Side-chain swaps in a minibinder against a thioredoxin domain-containing protein

The target was a thioredoxin domain-containing protein: MNNILPEIKTEVLKSKLEGSDTFLLYVGRPTCIQCQEIEPTLRKILKSVEIKASYYRTDIARNEDEKSLEEVAKKLDLTVVPSLLIISKGVLVDRLDGVYTEKAISEFLENNKTIFEEDA

The starting minibinder was: MSAFERAAERLFRRGVLDVEAFERMLDAMSVEQLRTMLRVNERLLERLYRHRAEVRRERGEPLSFAEAILLGELEQTRDFILRKIREKQ

Folding the sequences together gives this model.
């Protein structure tokens, strides 16, 4: 299965935050217009690079466990969607919040390329 | 409040998790049903706008992230319903 941007729920995200992986976290939801514009572009870029990525759906998270969503939001300082976060060994390394272009996504990943290469 | 309106309110409070299924549901509705959906959605938006104003006034704080997500969901769903109404007129 070649799901390059698998959805994760809050419990899995909390577990990954306690682990040692390096990954890109896409925070969004399907009803968000800006997310709808960005997601196909993000998937296209991820097909051309070797980056482990996960999709945290805030709509599902709120529906299932609002308290846990708030705990994660506080830990990662989540304020807007869409957001891209680079997390390594449970630490937020870099982020790109709000509306962004294909060029911005590519530059964001290139600027953090070293940390993915070290942990790959 | 009707059974239809109660179901709409439950849907909006939980959020639209399956956009394609939601769109198919709206496509099957009459314009009158869509206007009822819109009224329910706007009532929830009004409550949440009042809550945001109260929180800001009383505590100087923004909405929580979960509340902000719900607000964005309600606004975008309102716009989606409005588009479907226009398509049927």
């Amino acid at each position: 299965m070649n799901n390059i941007l698998p959805e994760i729920k809050t419990e899995v995200l909390k577990s990954k935050l306690e682990g040692s992986d390096t990954f890109l976290l896409y925070v969004g939801r399907p009803t968000c217009i800006q997310c709808q514009e960005i997601e196909p572009t993000l998937r296209k870029i991820l097909k051309s690079v070797e980056i482990k990525a996960s999709y945290y759906r805030t709509d599902i998270a709120r529906n299932e466990d609002e308290k846990s969503l708030e705990e994660v939001a506080k830990k990662l300082d989540l304020t807007v969607v869409p957001s891209l976060l680079i997390i390594s060994k449970g630490v937020l390394v870099d982020r790109l919040d709000g509306v962004y272009t294909e060029k911005a996504i590519s530059e964001f990943l290139e600027n953090n390329k070293t940390i993915f290469e070290e942990d790959a | 409040m009707s059974a239809f309106e109660r179901a709409a309110e439950r849907l909006f409070r939980r959020g639209v998790l399956d956009v394609e299924a939601f769109e198919r549901m709206l496509d099957a509705m009459s314009v009158e049903q869509l206007r009822t959906m819109l009224r329910v959605n706007e009532r929830l938006l009004e409550r949440l706008y009042r809550h945001r104003a109260e929180v800001r006034r009383e505590r100087g704080e923004p909405l929580s992230f979960a509340e902000a997500i719900l607000l964005g969901e309600l606004e975008q769903t309102r716009d989606f319903i409005l588009r479907k109404i226009r398509e049927k007129q």

All structures here were computed, and every verdict on binding is a prediction from a modelled interface, not a measurement.

The first design, L17W/A66E, was a large predicted loss. In the parent, binder loop residue L17 lay against target D59 and I60, while A66, in helix 4, touched target R62, E66 and E70. The variant could not be placed reliably. A glutamate beside two target acids may have been repelled, but the bulky tryptophan could also have been responsible.

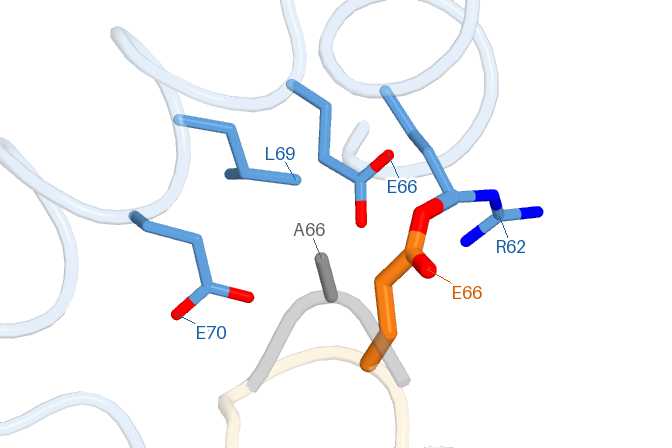
A66E near target R62, E66, L69 and E70, with the old side chain gray, the new one orange and target residues blue. In every panel, a dashed line is a polar contact in that particular model; only those that persist from model to model count as bonds in the text.

L17Y/I69F was expected to hurt badly. The parent's I69, in helix 4, rested against target T58, R62 and V81. With aromatic rings at both positions, no dependable complex emerged; crowding was plausible at either site.

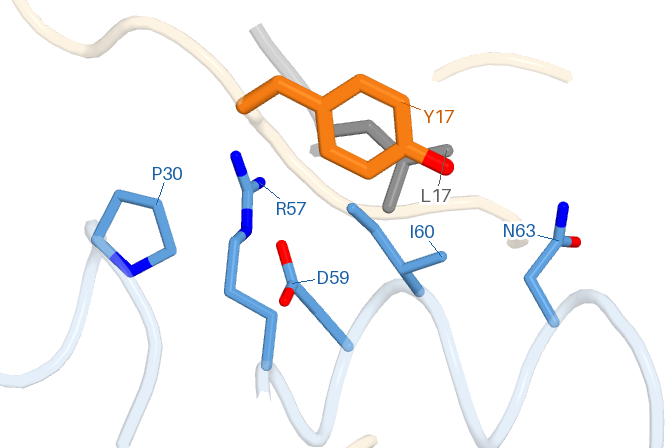
L17Y beside target R57, D59, I60 and N63.

I69Y alone was predicted to be strongly deleterious. The tyrosine kept target R62 but exchanged T58 and V81 for R29 and D59, and binder A66 lost its contact with target R62. The ring probably did not fit the space isoleucine had occupied.

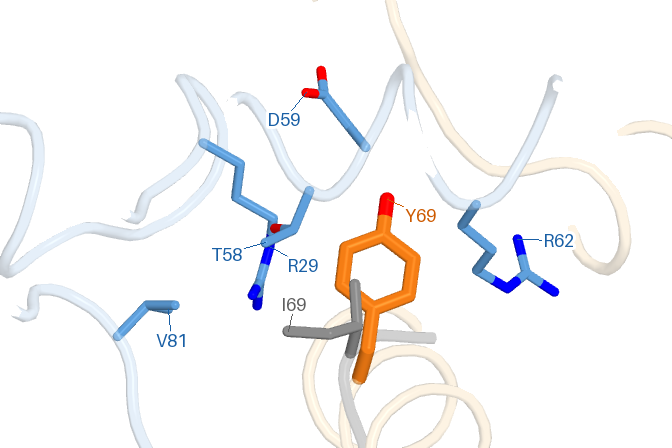
I69Y among target R29, T58, D59, R62 and V81.

F65Y/E73G, both in helix 4, was far less likely to bind, by the model. Binder F65 had occupied a mostly nonpolar pocket of target T58, L69, A73, L78, T79 and V81, whereas E73 only grazed target R29 and T31. The variant's placement was uncertain. Burying a hydroxyl or loosening the helix with glycine could each have been costly.

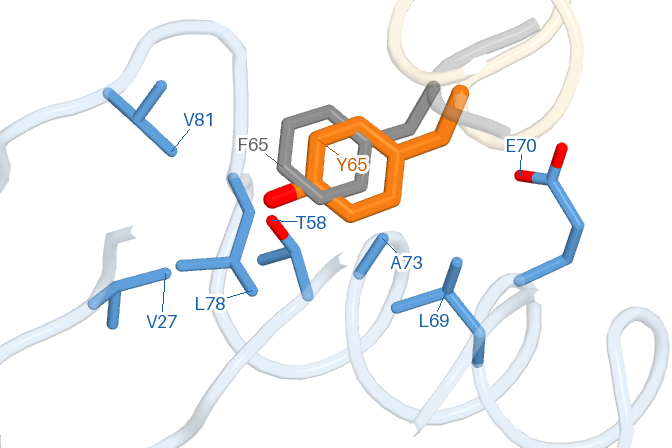
F65Y overlaid on the parent's pose, with target T58, L69, A73, L78 and V81.

V19E/E67F was predicted to diminish binding. In helix 2, the new glutamate kept valine's contacts with target P30 and T31 and added hydrogen bonds to target Q36 and the T31 backbone. However, binder position 67 lost its faint contact with target E70, and binder I69 came away from target R62. Extra hydrogen bonds did not guarantee a better design.

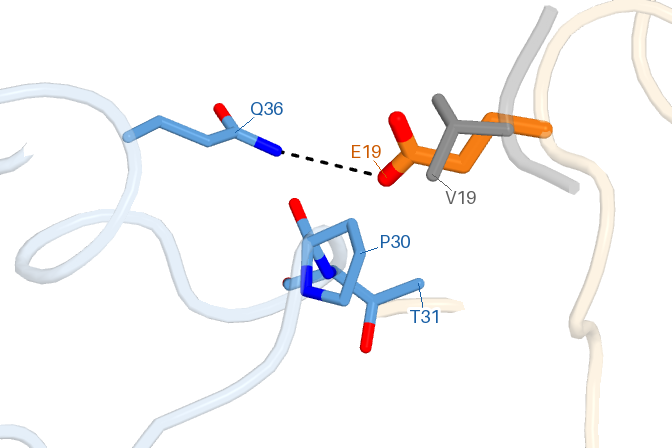
V19E beside target P30, T31 and Q36.

F65W/E73H brought a steep predicted loss. No trustworthy arrangement of the two chains was found. Tryptophan may have been too large for the pocket around binder F65, although its effect could not be separated from the histidine's.

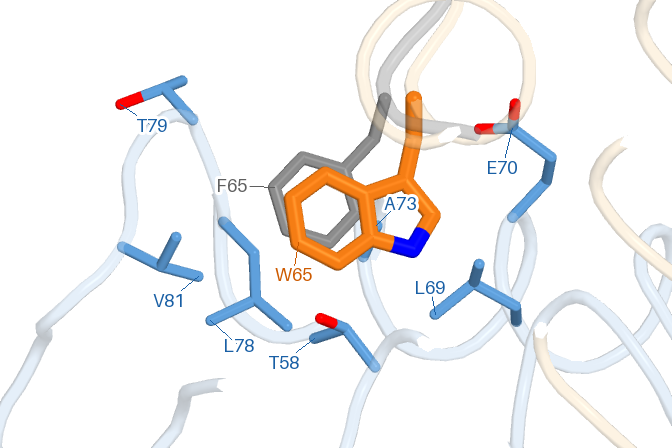
F65W overlaid on the parent's pose, with target T58, L69, A73, L78 and V81.

R14I/F65L was expected to hurt. Leucine still reached target L69 and A73 but no longer T58, L78, T79 or V81, suggesting an underfilled pocket, and binder I69 also lost target V81. In helix 1, position 14 kept its backbone hydrogen bond to target R62 but lost the one to N63.

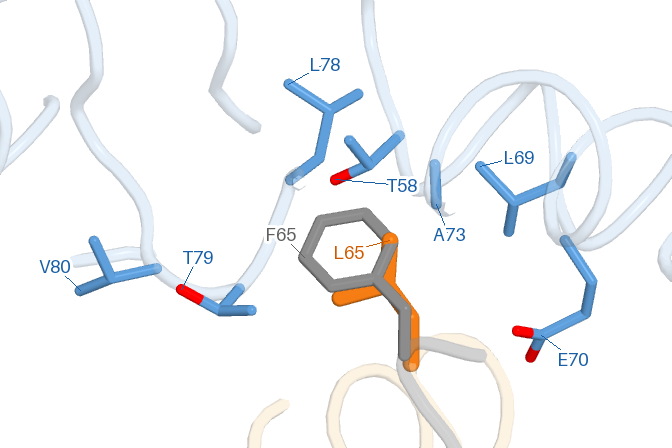
F65L among target T58, L69, A73, L78 and T79.

L17M/E73I was predicted to diminish binding sharply. It put a more flexible side chain by target D59 and I60 and removed a binder acid near target R29. The model could not settle on a complex, and the old contacts did not explain so large a drop.

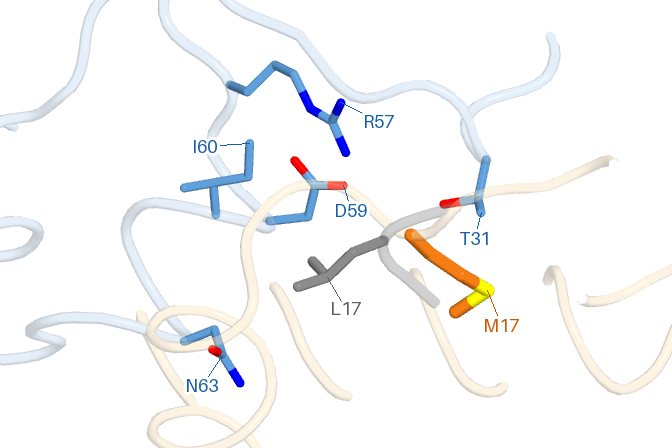
L17M overlaid on the parent's pose, with target R57, D59, I60 and N63.

L17H/A66V was a predicted gain and became the parent. Histidine preserved the backbone hydrogen bond to target R57 and the packing against D59 and I60, while adding hydrogen bonds to target D59 and N63. Valine kept alanine's contacts and also reached target L69. Better polar pairing, fuller nonpolar packing or both may have contributed.

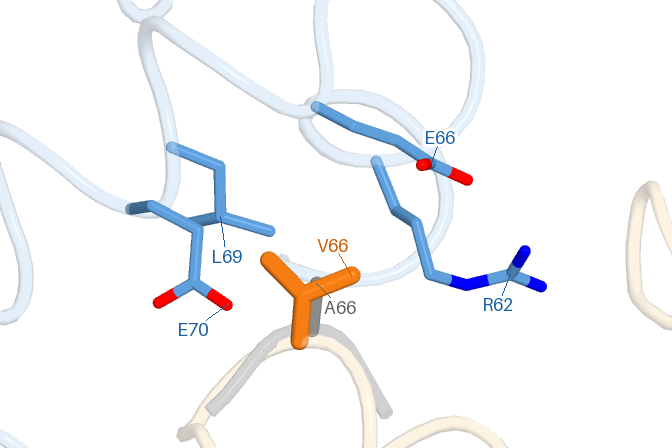
A66V beside target R62, E66, L69 and E70.

F65S/E73D was expected to hurt severely. In the new parent, F65 still filled its pocket, and E73 now lay against target R29 and formed a salt bridge with target R62. The variant had no reliable placement. Serine probably left the pocket empty, and the shorter aspartate may have struggled to reach the arginine.

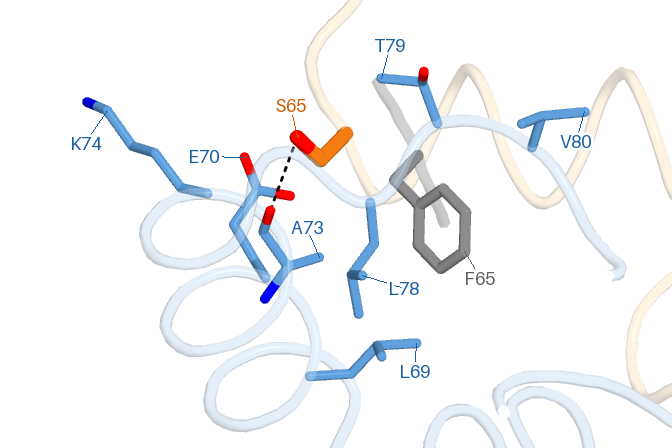
F65S among target L69, A73, L78, T79 and V80.

L70K was predicted to be neutral and was not kept. Like leucine, this helix 4 lysine leaned on target R62. It gained a salt bridge with target E66 but brought positive charge close to that arginine, so the effects may have cancelled. Binder R14 also lost its packing against target N63.

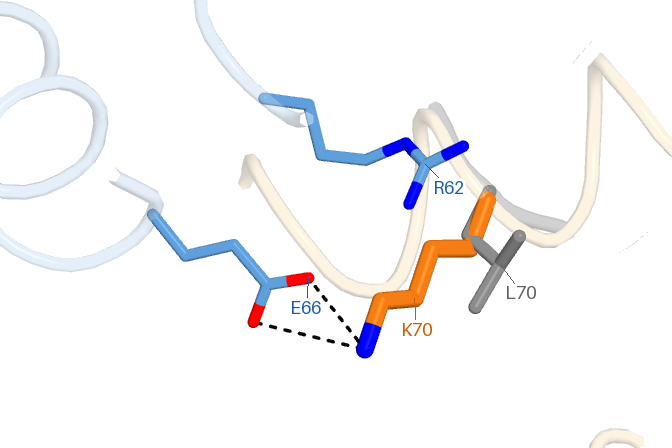
L70K beside target R62 and E66.

V66R made binding far less likely, by the model. Valine had nestled among target R62, E66, L69 and E70, and the variant yielded no convincing complex. Despite the nearby acids, a long, charged side chain seemed ill suited to a site that also held a leucine and an arginine.

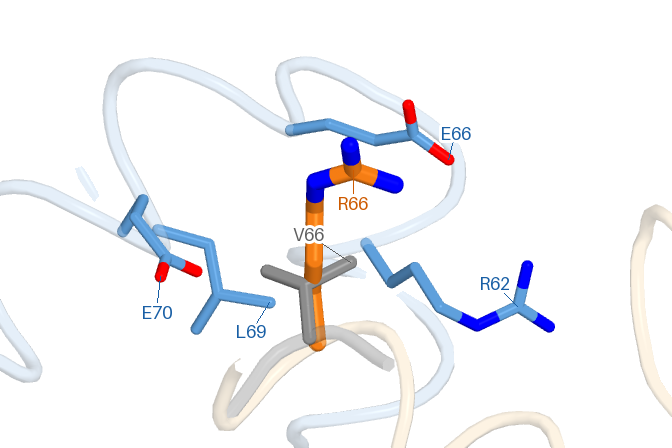
V66R beside target R62, E66, L69 and E70.

R14E/E73R, a pair of charge reversals, was predicted to be highly deleterious. Binder R14 had made backbone hydrogen bonds to target R62 and N63, and E73 had paired with the same arginine. The variant's position was unresolved, but turning that salt bridge into a repulsion was a plausible contributor.

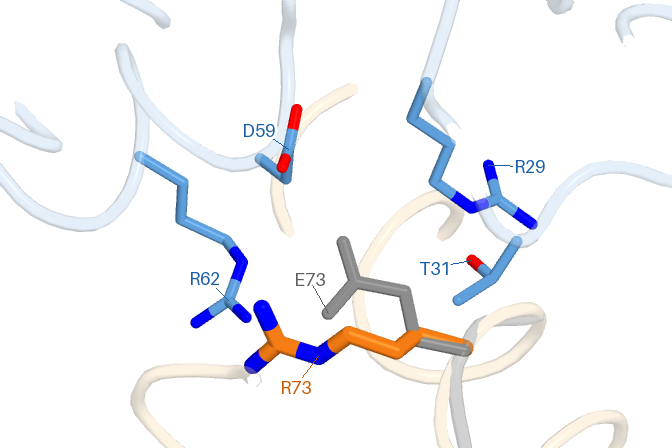
E73R overlaid on the parent's pose, with target R29, T31, D59 and R62.

I69D was expected to help and was carried forward. Isoleucine had simply rested against target T58 and R62; aspartate formed salt bridges with target R29 and R62 and a hydrogen bond to T58. Binder E73 gained contact with target T31, although R13 and R14 lost their backbone hydrogen bonds to target R62. A site that had held a nonpolar residue apparently preferred a small acid able to pair with both arginines.

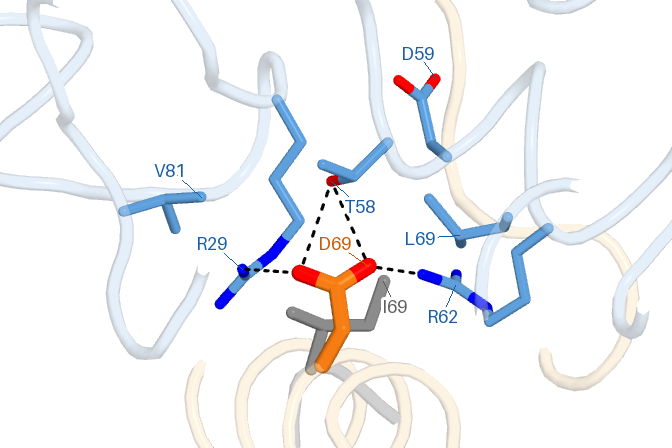
I69D among target R29, T58, R62 and V81.

R14A/H17N came out as a predicted loss. Alanine only brushed target N63, where arginine had packed. Asparagine made hydrogen bonds to target D59 and N63 but lacked histidine's packing against D59 and I60, and binder Q76 lost its hydrogen bond to target R29. Reduced packing at either swapped position may have outweighed the polar contacts.

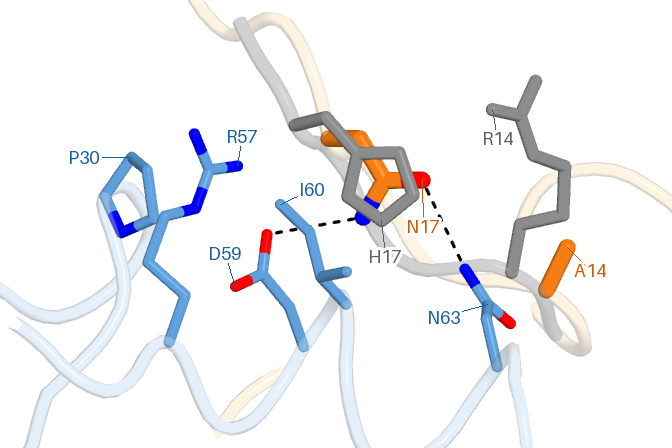
H17N and R14A near target R57, D59, I60 and N63.

L70K/Q76H was predicted to boost binding, and both swaps entered the parent. In helix 4, histidine traded glutamine's hydrogen bond to target R29 for one to Q36 and settled against target T31, C32 and I33. Lysine again sat near the like charge of target R62, while binder R14 and H17 lost packing against target N63 and I60, respectively. Histidine was the likelier source of the gain, though L70K had been tested alone only in an earlier parent.

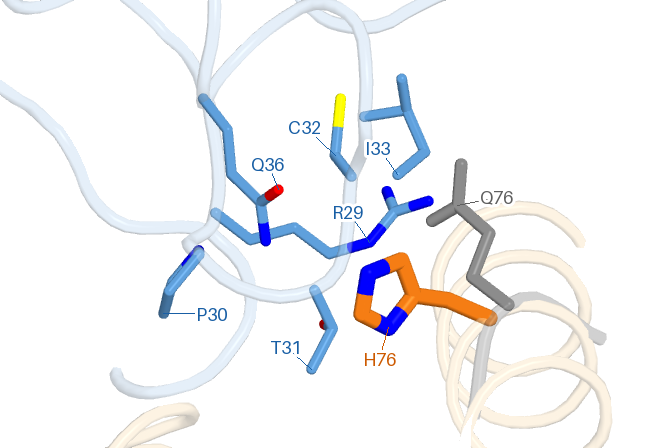
Q76H among target R29, T31, C32, I33 and Q36.

S64R/V66Y left predicted binding about unchanged, so the parent stayed. The loop arginine lay against target E70, which serine had scarcely reached, and tyrosine retained valine's contacts with target R62, E66, L69 and E70. Binder F65 regained a backbone hydrogen bond to target E70. Position 66 apparently had room for a large, uncharged side chain.

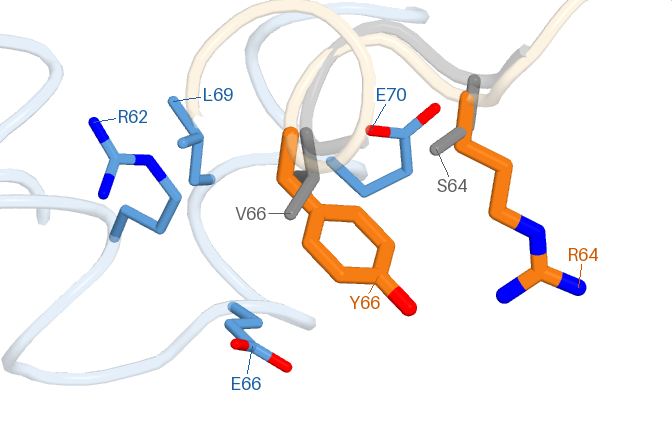
V66Y and S64R near target R62, E66, L69 and E70.

D69K was a large predicted loss. It removed the acid that had bridged target R29 and R62 and bonded to T58, and no credible complex remained. Lysine was probably repelled by both arginines.

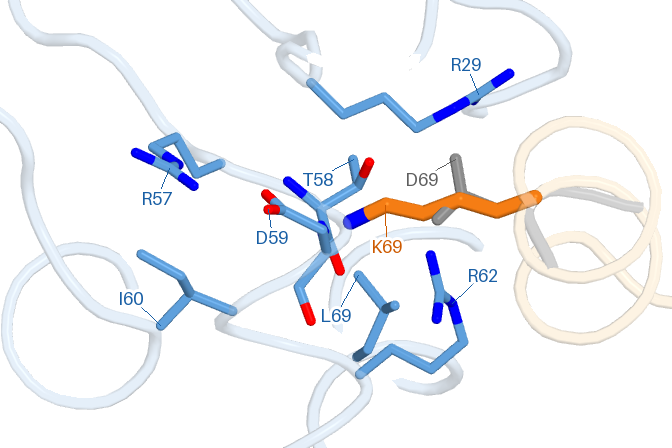
D69K overlaid on the parent's pose, with target R29, T58, D59 and R62.

The best design overall carried L17H/A66V/I69D/L70K/Q76H. Its interface was modelled with confidence, and it was predicted to bind far better than the start.

Its sequence was: MSAFERAAERLFRRGVHDVEAFERMLDAMSVEQLRTMLRVNERLLERLYRHRAEVRRERGEPLSFVEADKLGELEHTRDFILRKIREKQ

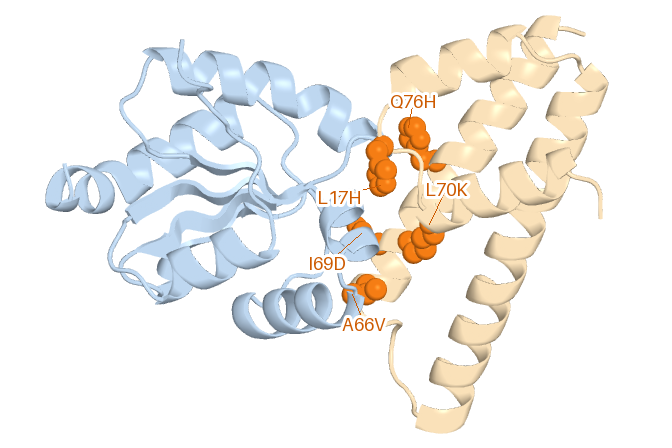
The whole final complex, with the target pale blue, the binder pale orange and side chains that differ from the start as orange spheres.

The predictions favored an interface carried mainly by binder helix 4. Phenylalanine at 65 filled the nonpolar pocket around target L69, A73, L78 and V81, while aspartate at 69 paired with target R29 and R62, supported by glutamate at 73. Every design replacing F65 or E73 fared worse, although neither was changed alone. The best design also had uncharged valine at 66, histidine at 76 against target T31 to I33, and, outside that helix, histidine at 17 both packing against and bonding to target D59. Binder valines 16 and 19 covered target T31, and position 70 accepted leucine or lysine.

The clearest things to avoid, by the model, were tyrosine or lysine at binder position 69 and arginine at 66. Paired swaps also argued, less directly, against resizing F65, removing the acid at 73, or placing glutamate at 66 or the largest aromatic rings at 17.